# Edits to a minibinder against a FeoA-like protein

The target was a ferrous iron transporter FeoA-like domain-containing protein from Rhodospirillaceae.

Target sequence: MTHLSPQTSQGQTAPVTVRALPLGEAREGDVVRVITFRGGGRAVEELLAAGLTPGRVCSVAGMGPGGAVLVDFEGRRLAIGGNVARDIWVRLVGA

Starting design, a 70-residue minibinder: SEEEEDVLDQLPALVFMELIAKGIKRASRKEIKKRIERYVKANPRLKRYFNERILRETIILVQQMLAHMQ

In silico complex, binder last:
């Protein structure tokens, strides 16, 4: 018996369903659009100033130490700390 | 279209942020739909590109976002 993914939050593997998740739960290779920021503070203000604003399309380039996430958008690469990445709501995009 | 995708970014954010600001942790599909319709009615840009797909997908996204907060 192969272990099926225990990912209860995945719910379904069908590709046609929209998925919202914290950016910190995205996987390398995912393409996402930013929905909103759950929290505030200096880190969020810095991300907004860097151009990571609601509606931005990003690709997840990788995961870093401490749960950090690397994202690429508009020819830029930005490292987002793990604690902040959990507060960024994104949606997966189909292609 | 890109305009539809922009609406699908904005509507879930508006509804979700209103619900959490009011301390609402669960919302029925009907309650979410009513809030969506209110935002769309109040915002001509949203109304211009609003459609049945956007309605359905926004409800799903808001419910997913609320569920993650549990």
């Amino acid at each position: 018996m192969t272990h099926l993914s225990p990912q209860t939050s995945q719910g379904q593997t069908a590709p046609v369903t929209v998925r919202a998740l914290p950016l910190g739960e995205a996987r390398e290779g995912d393409v996402v659009r930013v929905i909103t920021f759950r929290g505030g503070g200096r880190a969020v203000e810095e991300l907004l100033a860097a151009g990571l604003t609601p509606g931005r399309v990003c690709s997840v380039a990788g995961m870093g130490p401490g749960g950090a996430v690397l994202v690429d958008f508009e020819g830029r690469r930005l490292a987002i700390g793990g604690n902040v990445a959990r507060d960024i709501w994104v949606r997966l995009v189909g292609a | 279209s890109e305009e539809e995708e922009d609406v699908l970014d904005q509507l879930p954010a508006l509804v979700f942020m209103e619900l959490i600001a009011k301390g609402i942790k669960r919302a029925s599909r009907k309650e979410i739909k009513k809030r969506i319709e209110r935002y769309v009615k109040a915002n001509p840009r949203l109304k211009r590109y609003f459609n049945e797909r956007i309605l359905r997908e926004t409800i799903i996204l808001v419910q997913q976002m609320l569920a993650h907060m549990q």

All structures and outcomes described here were computed, and none rests on a measured affinity.

## I20P

The I20P mutant was predicted to bind worse and was dropped. Binder I20, in helix 1, had made no lasting contact with the target, yet with proline the complex could not be modelled reliably. Proline lacks a backbone amide hydrogen and may have distorted this target-facing helix.

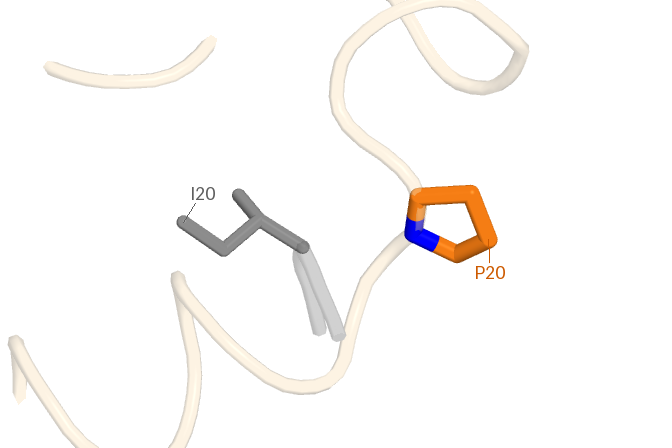
I20P, with no target residue near enough to draw; close-ups show the old side chain in gray, the new in orange and target residues in blue. Each close-up shows one of several predicted models, with close polar atoms joined by dashes; a bond that most other predictions lack is treated as absent in the text.

## F16W

Following F16W, the binder was expected to hold the target less tightly than the working design. F16, in helix 1, had rested against target W89, whereas the mutant had no dependable placement. Tryptophan preserved the aromatic character, so its larger ring may have been difficult to accommodate.

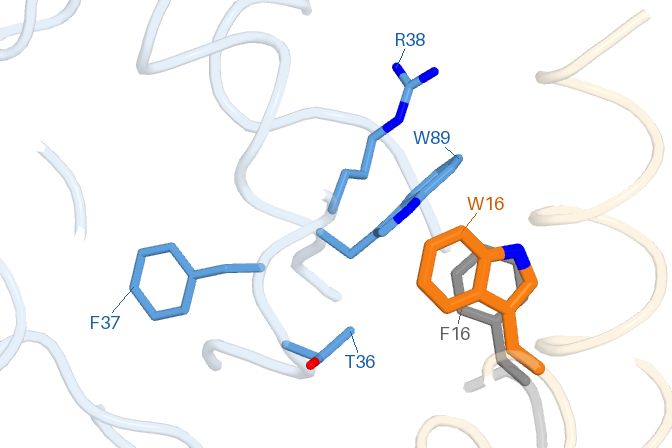
F16W with target T36, F37, R38 and W89.

## L8V

L8V was a probable impairment and was not retained. L8, also in helix 1, had lain against target R91, and with valine the binding mode became uncertain. The shorter, β-branched side chain might have failed to reach the arginine, and valine is also less suited to helices.

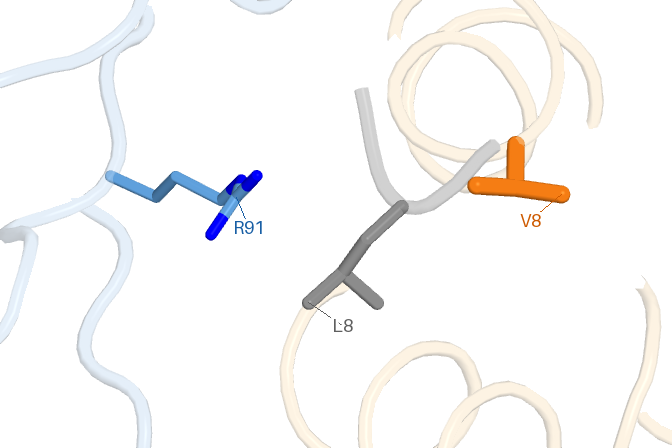
L8V overlaid on the earlier pose, with target R91.

## M17I

The M17I mutant brought neither gain nor loss in predicted binding, and the working design stood. M17, in helix 1, had leaned on target T36, which isoleucine only grazed. Binder M65 also lost its contact with target A20. Apparently neither contact was worth much in this setting.

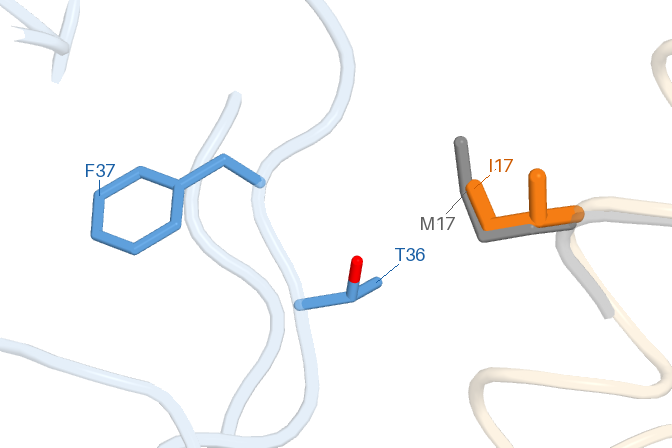
M17I with target T36 and F37.

## L61D

Following L61D, predicted binding was far weaker. L61, in helix 4, had nestled among target V18, R19, A20 and R91, but no credible complex emerged with aspartate. Despite the neighbouring arginines, the site seemed to need a nonpolar side chain, probably because burying a charge there was costly.

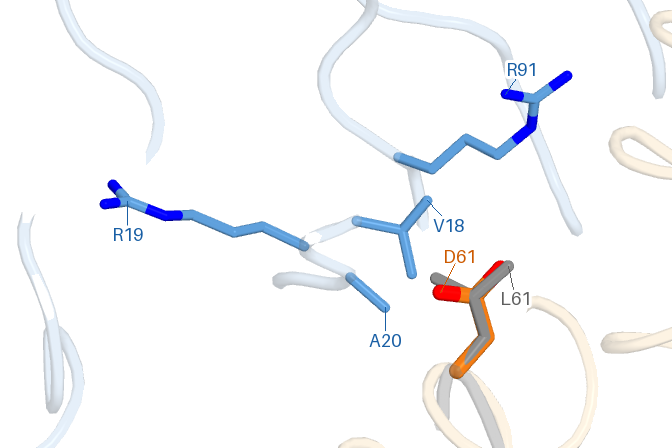
L61D overlaid on the earlier pose, with target V18, R19, A20 and R91.

## A13M/E57Q

A13M/E57Q was, by prediction, a severe impairment. A13 in helix 1 had contacted target I35, and E57 in helix 4 had contacted target V18. The mutant could not be placed with any certainty. Methionine may have crowded the space alanine had occupied, but the loss of the glutamate's charge could also have mattered.

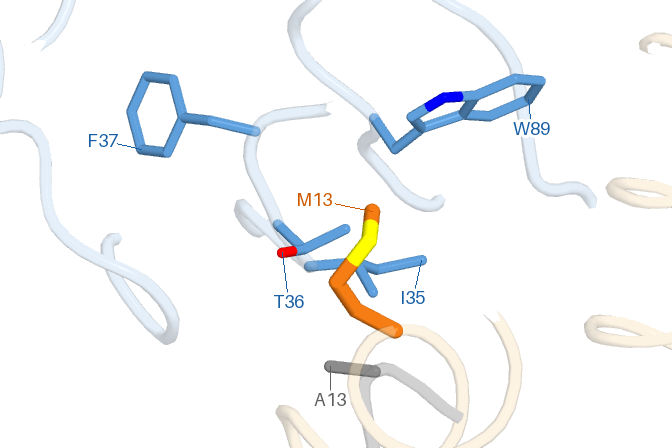
A13M overlaid on the earlier pose, with target I35, T36, F37 and W89.

## E5K/Q64D

The E5K/Q64D mutant was computed to bind far worse and was discarded. E5, in helix 1, had formed a salt bridge and a backbone hydrogen bond with target R91. Q64, in helix 4, had hydrogen-bonded to the backbone of target V18 and A20 while lying against R19.

The mutant's position on the target was unresolved. Lysine would put a positive charge near R91, and aspartate is shorter than glutamine and lacks its hydrogen-bond donor. Either edit could have been responsible.

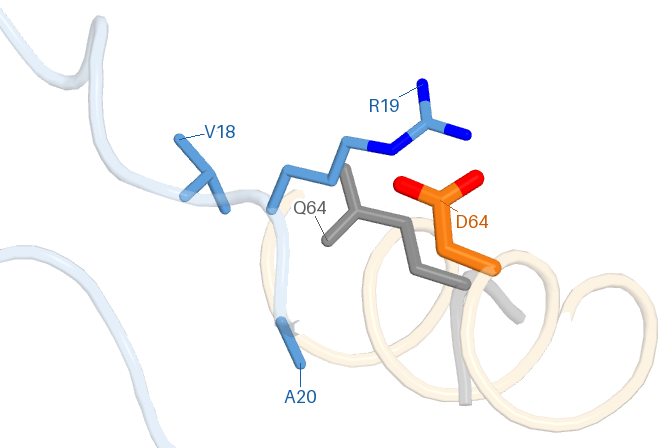
Q64D with target V18, R19 and A20.

## L46R/K47A

Following L46R/K47A, the binder was predicted to bind more tightly, and this mutant became the working design. Both positions lay in helix 3 and made no persistent target contact before or after. The contacts therefore did not explain the gain, and neither edit could be credited alone.

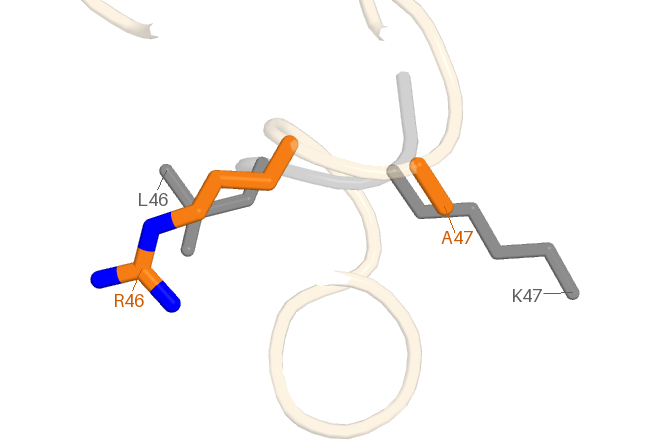
L46R/K47A, with no target residue near enough to draw.

## D9E

D9E was a probable impairment, and a large one. D9, in helix 1, had formed salt bridges with target R33 and R91 and had sat against R33 and G55. Glutamate left the complex poorly defined. Since the charge was unchanged, the extra methylene presumably displaced the carboxylate from a snug position between the arginines.

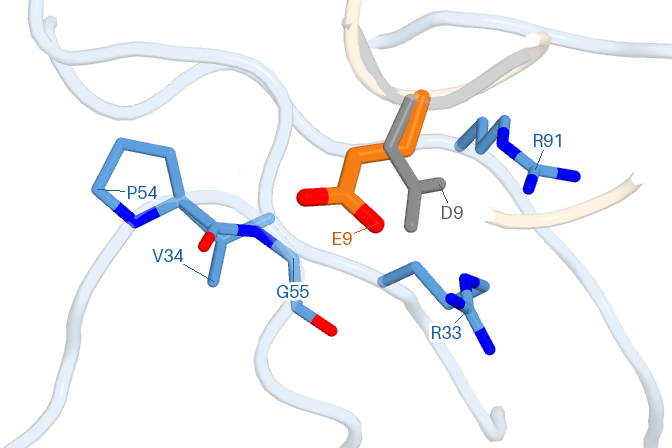
D9E overlaid on the earlier pose, with target R33, V34, P54, G55 and R91.

## M65E

The M65E mutant was rejected, with much poorer predicted binding. M65, in helix 4, had fitted against target A20, I35 and W89, and no trustworthy arrangement was found with glutamate. This largely nonpolar patch probably offered little compensation for stripping water from a carboxylate.

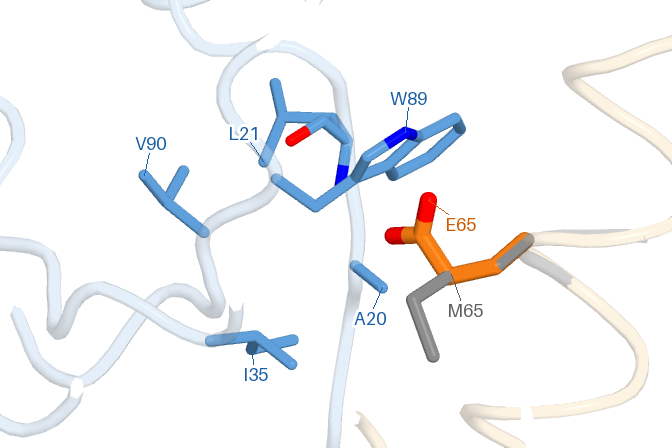
M65E overlaid on the earlier pose, with target A20, L21, I35, W89 and V90.

## M17H

Following M17H, modelled binding was tighter, and the edit joined L46R/K47A in the working design. Histidine preserved methionine's contact with target T36 and added a hydrogen bond to it. A polar partner for the threonine, which neither methionine nor isoleucine could readily provide, was the likely source of the gain.

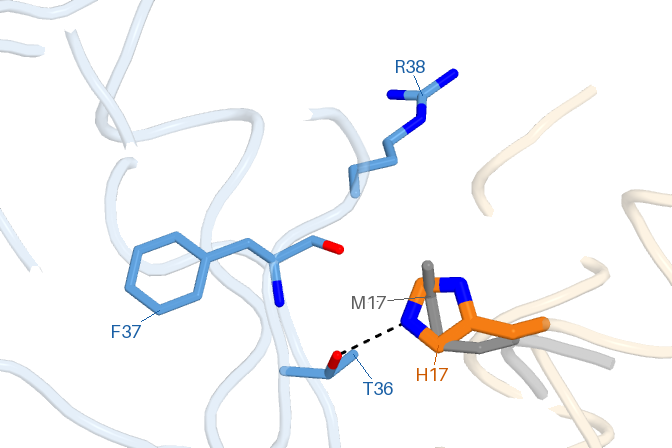
M17H with target T36, F37 and R38.

## E2Q/M65I

E2Q/M65I registered as a major impairment of predicted binding. E2, near the start of helix 1, had formed a salt bridge with target R33, while M65 had occupied the nonpolar patch beside target W89. The mutant yielded no convincing complex. Glutamine removed the charge needed for the bridge, and isoleucine replaced a flexible chain with a branched one, but their effects could not be separated.

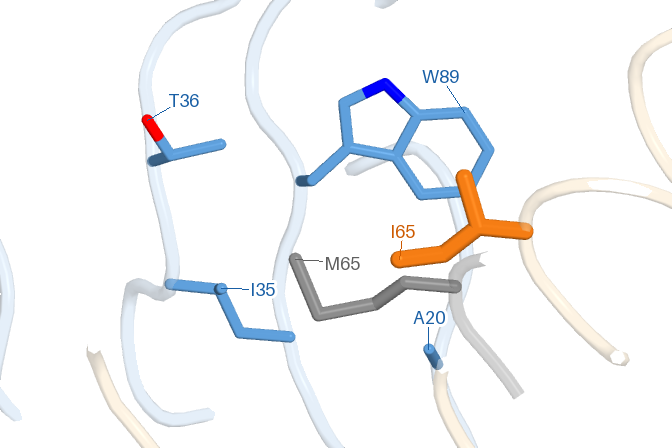
M65I with target A20, I35, T36 and W89.

## M65Y

The M65Y mutant was also set aside, as it was predicted to bind far worse. Methionine's fit against target A20, I35 and W89 gave way to an uncertain binding mode. Taken with M65E, this suggested that the site restricted shape as well as polarity, favoring a slender nonpolar chain over a rigid phenolic ring.

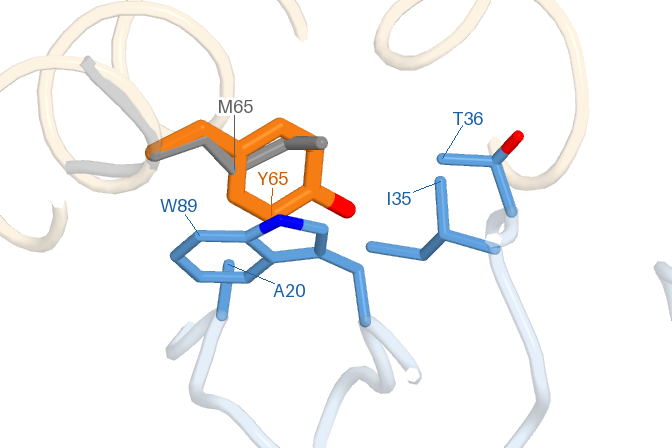
M65Y overlaid on the earlier pose, with target A20, I35, T36 and W89.

## A13E

Following A13E, the binder was expected to bind less tightly, so alanine stayed. In the working design, A13 now rested against target T36. Glutamate kept that contact and also reached target P54. The added contact may have been outweighed by placing a larger, charged group where it gained no salt bridge.

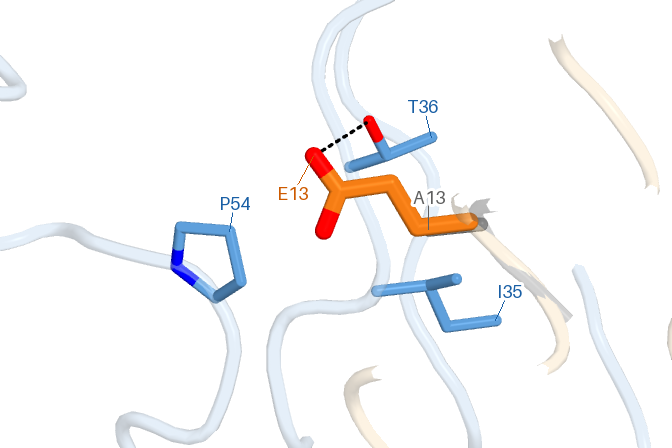
A13E with target I35, T36 and P54.

## L61D with L46R/K47A/M17H

L61D, introduced this time into the working design carrying L46R/K47A/M17H, was a probable and severe impairment. Leucine had still contacted target V18, R19, A20 and R91, and aspartate again left the complex indeterminate. The intervening edits had evidently not relieved the need for a nonpolar residue here.

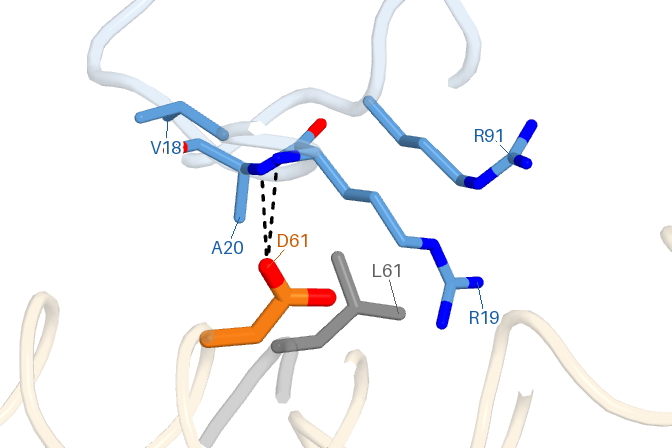
L61D with target V18, R19, A20 and R91.

## P12T

The P12T mutant was predicted to bind far better and became the working design. P12, in helix 1, had only brushed target I35, whereas threonine settled against it. Threonine offered a methyl group to this nonpolar residue and restored a backbone amide hydrogen, which may have made the helix more regular.

The gain came despite losses elsewhere. Binder E5 gave up its backbone hydrogen bond to target R91, binder D9 its close packing with target R33 (though not the salt bridge), and binder M65 its contact with target I35.

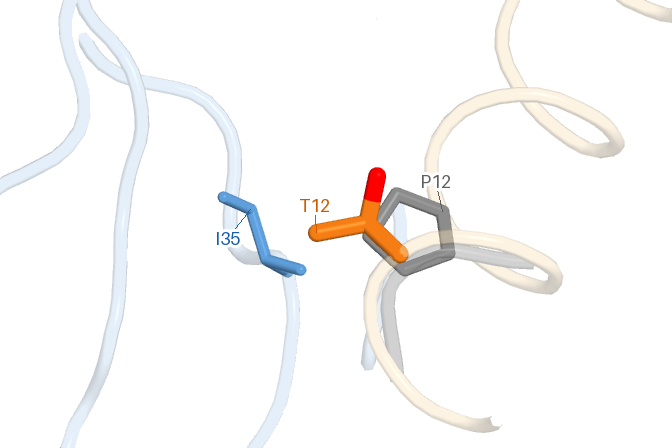
P12T with target I35.

## R56S/L61K

Following R56S/L61K, computed binding was much weaker. Both edits fell in helix 4, where R56 had only skimmed target V16 and L61 had been surrounded by target V18, R19, A20 and R91. The mutant could not be positioned reliably. Given the L61D results, a charged lysine close to the target's arginines was the likelier cause, although R56S was never tested alone.

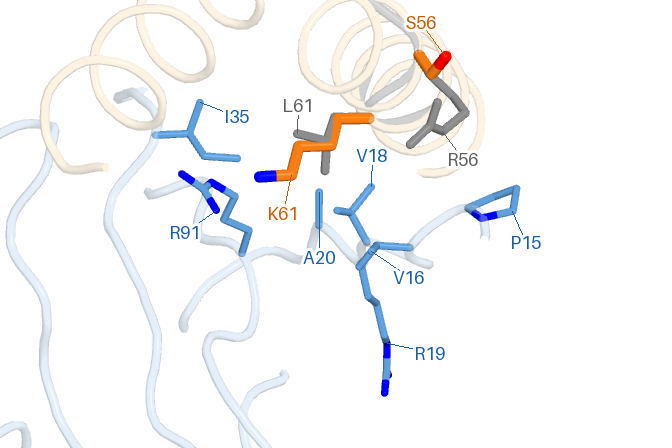
R56S/L61K overlaid on the earlier pose, with target P15, V16, V18, R19, A20, I35 and R91.

## M69P

M69P made no appreciable difference to predicted binding and was not adopted. M69, at the end of helix 4, had made only glancing contact with target R38 and W89, and proline made none that persisted. So near the C-terminus, proline probably had little helix left to disturb.

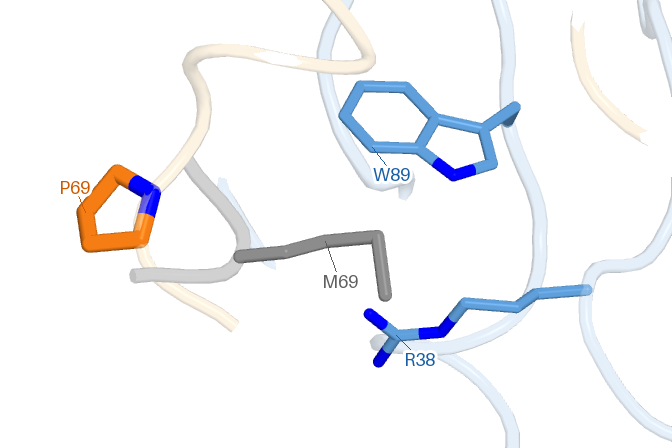
M69P with target R38 and W89.

## H17V

The H17V mutant was predicted to bind worse, and histidine was retained. By this stage H17 lay against target T36 and hydrogen-bonded both to it and to the backbone of target F37. Valine kept no regular target contact. Its short, nonpolar side chain could not form those bonds, supporting the inference drawn from M17H.

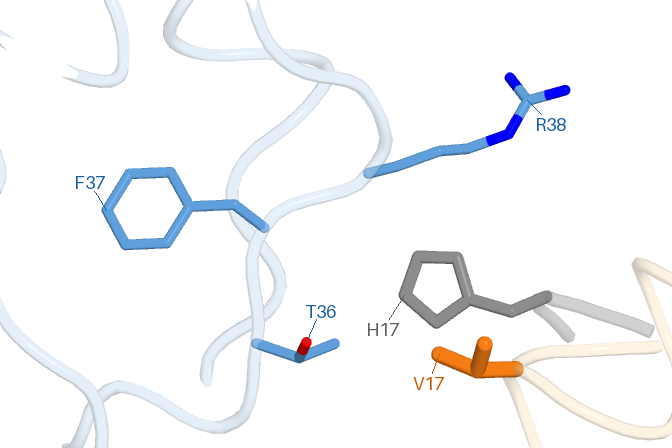
H17V with target T36, F37 and R38.

## The final design

The best design carried P12T/M17H/L46R/K47A. It was predicted to bind far better than the starting design, and its interface was modelled with confidence.

Final sequence: SEEEEDVLDQLTALVFHELIAKGIKRASRKEIKKRIERYVKANPRRARYFNERILRETIILVQQMLAHMQ

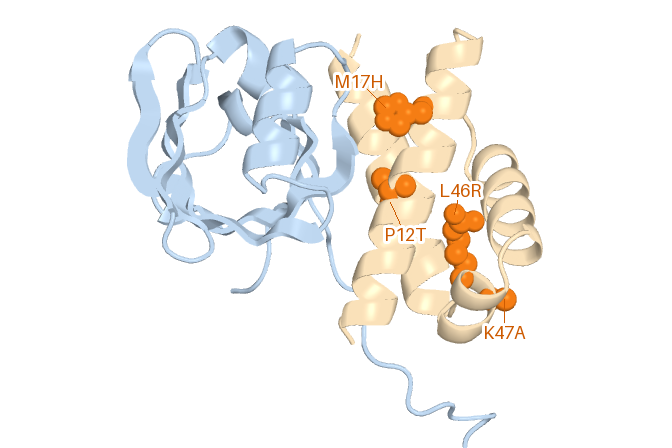
The whole final complex, with the target in pale blue, the binder in pale orange and side chains that differ from the start as orange spheres.

## What the target wants from a binder

The predictions favored a binder that laid helices 1 and 4 across the target's strands. In helix 1, acidic E2, E5, D6 and D9 paired with target R33 and R91, and position 9 preferred aspartate to the longer glutamate. Leucine suited position 8 against target R91, threonine position 12 against I35, and phenylalanine position 16 against W89. Beside target T36, the favored residues were a small alanine at position 13 and a hydrogen-bonding histidine at 17.

In helix 4, the models favored leucine at 61, among target V18, R19, A20 and R91, and methionine at 65, against A20 and W89. Binder Q64 bonded to the target backbone, E57 and I60 covered target V18, and H68 met target P22, E25 and W89, although these binder positions were never varied alone. L46R/K47A helped as a pair without a lasting contact.

The predictions disfavored charge at binder positions 13, 61 and 65, larger rings at 16 and 65, and valine at 8 or 17. Proline was tolerated at the end of helix 4 but was best avoided within helix 1, where introducing one weakened predicted binding and replacing one gave a large predicted gain.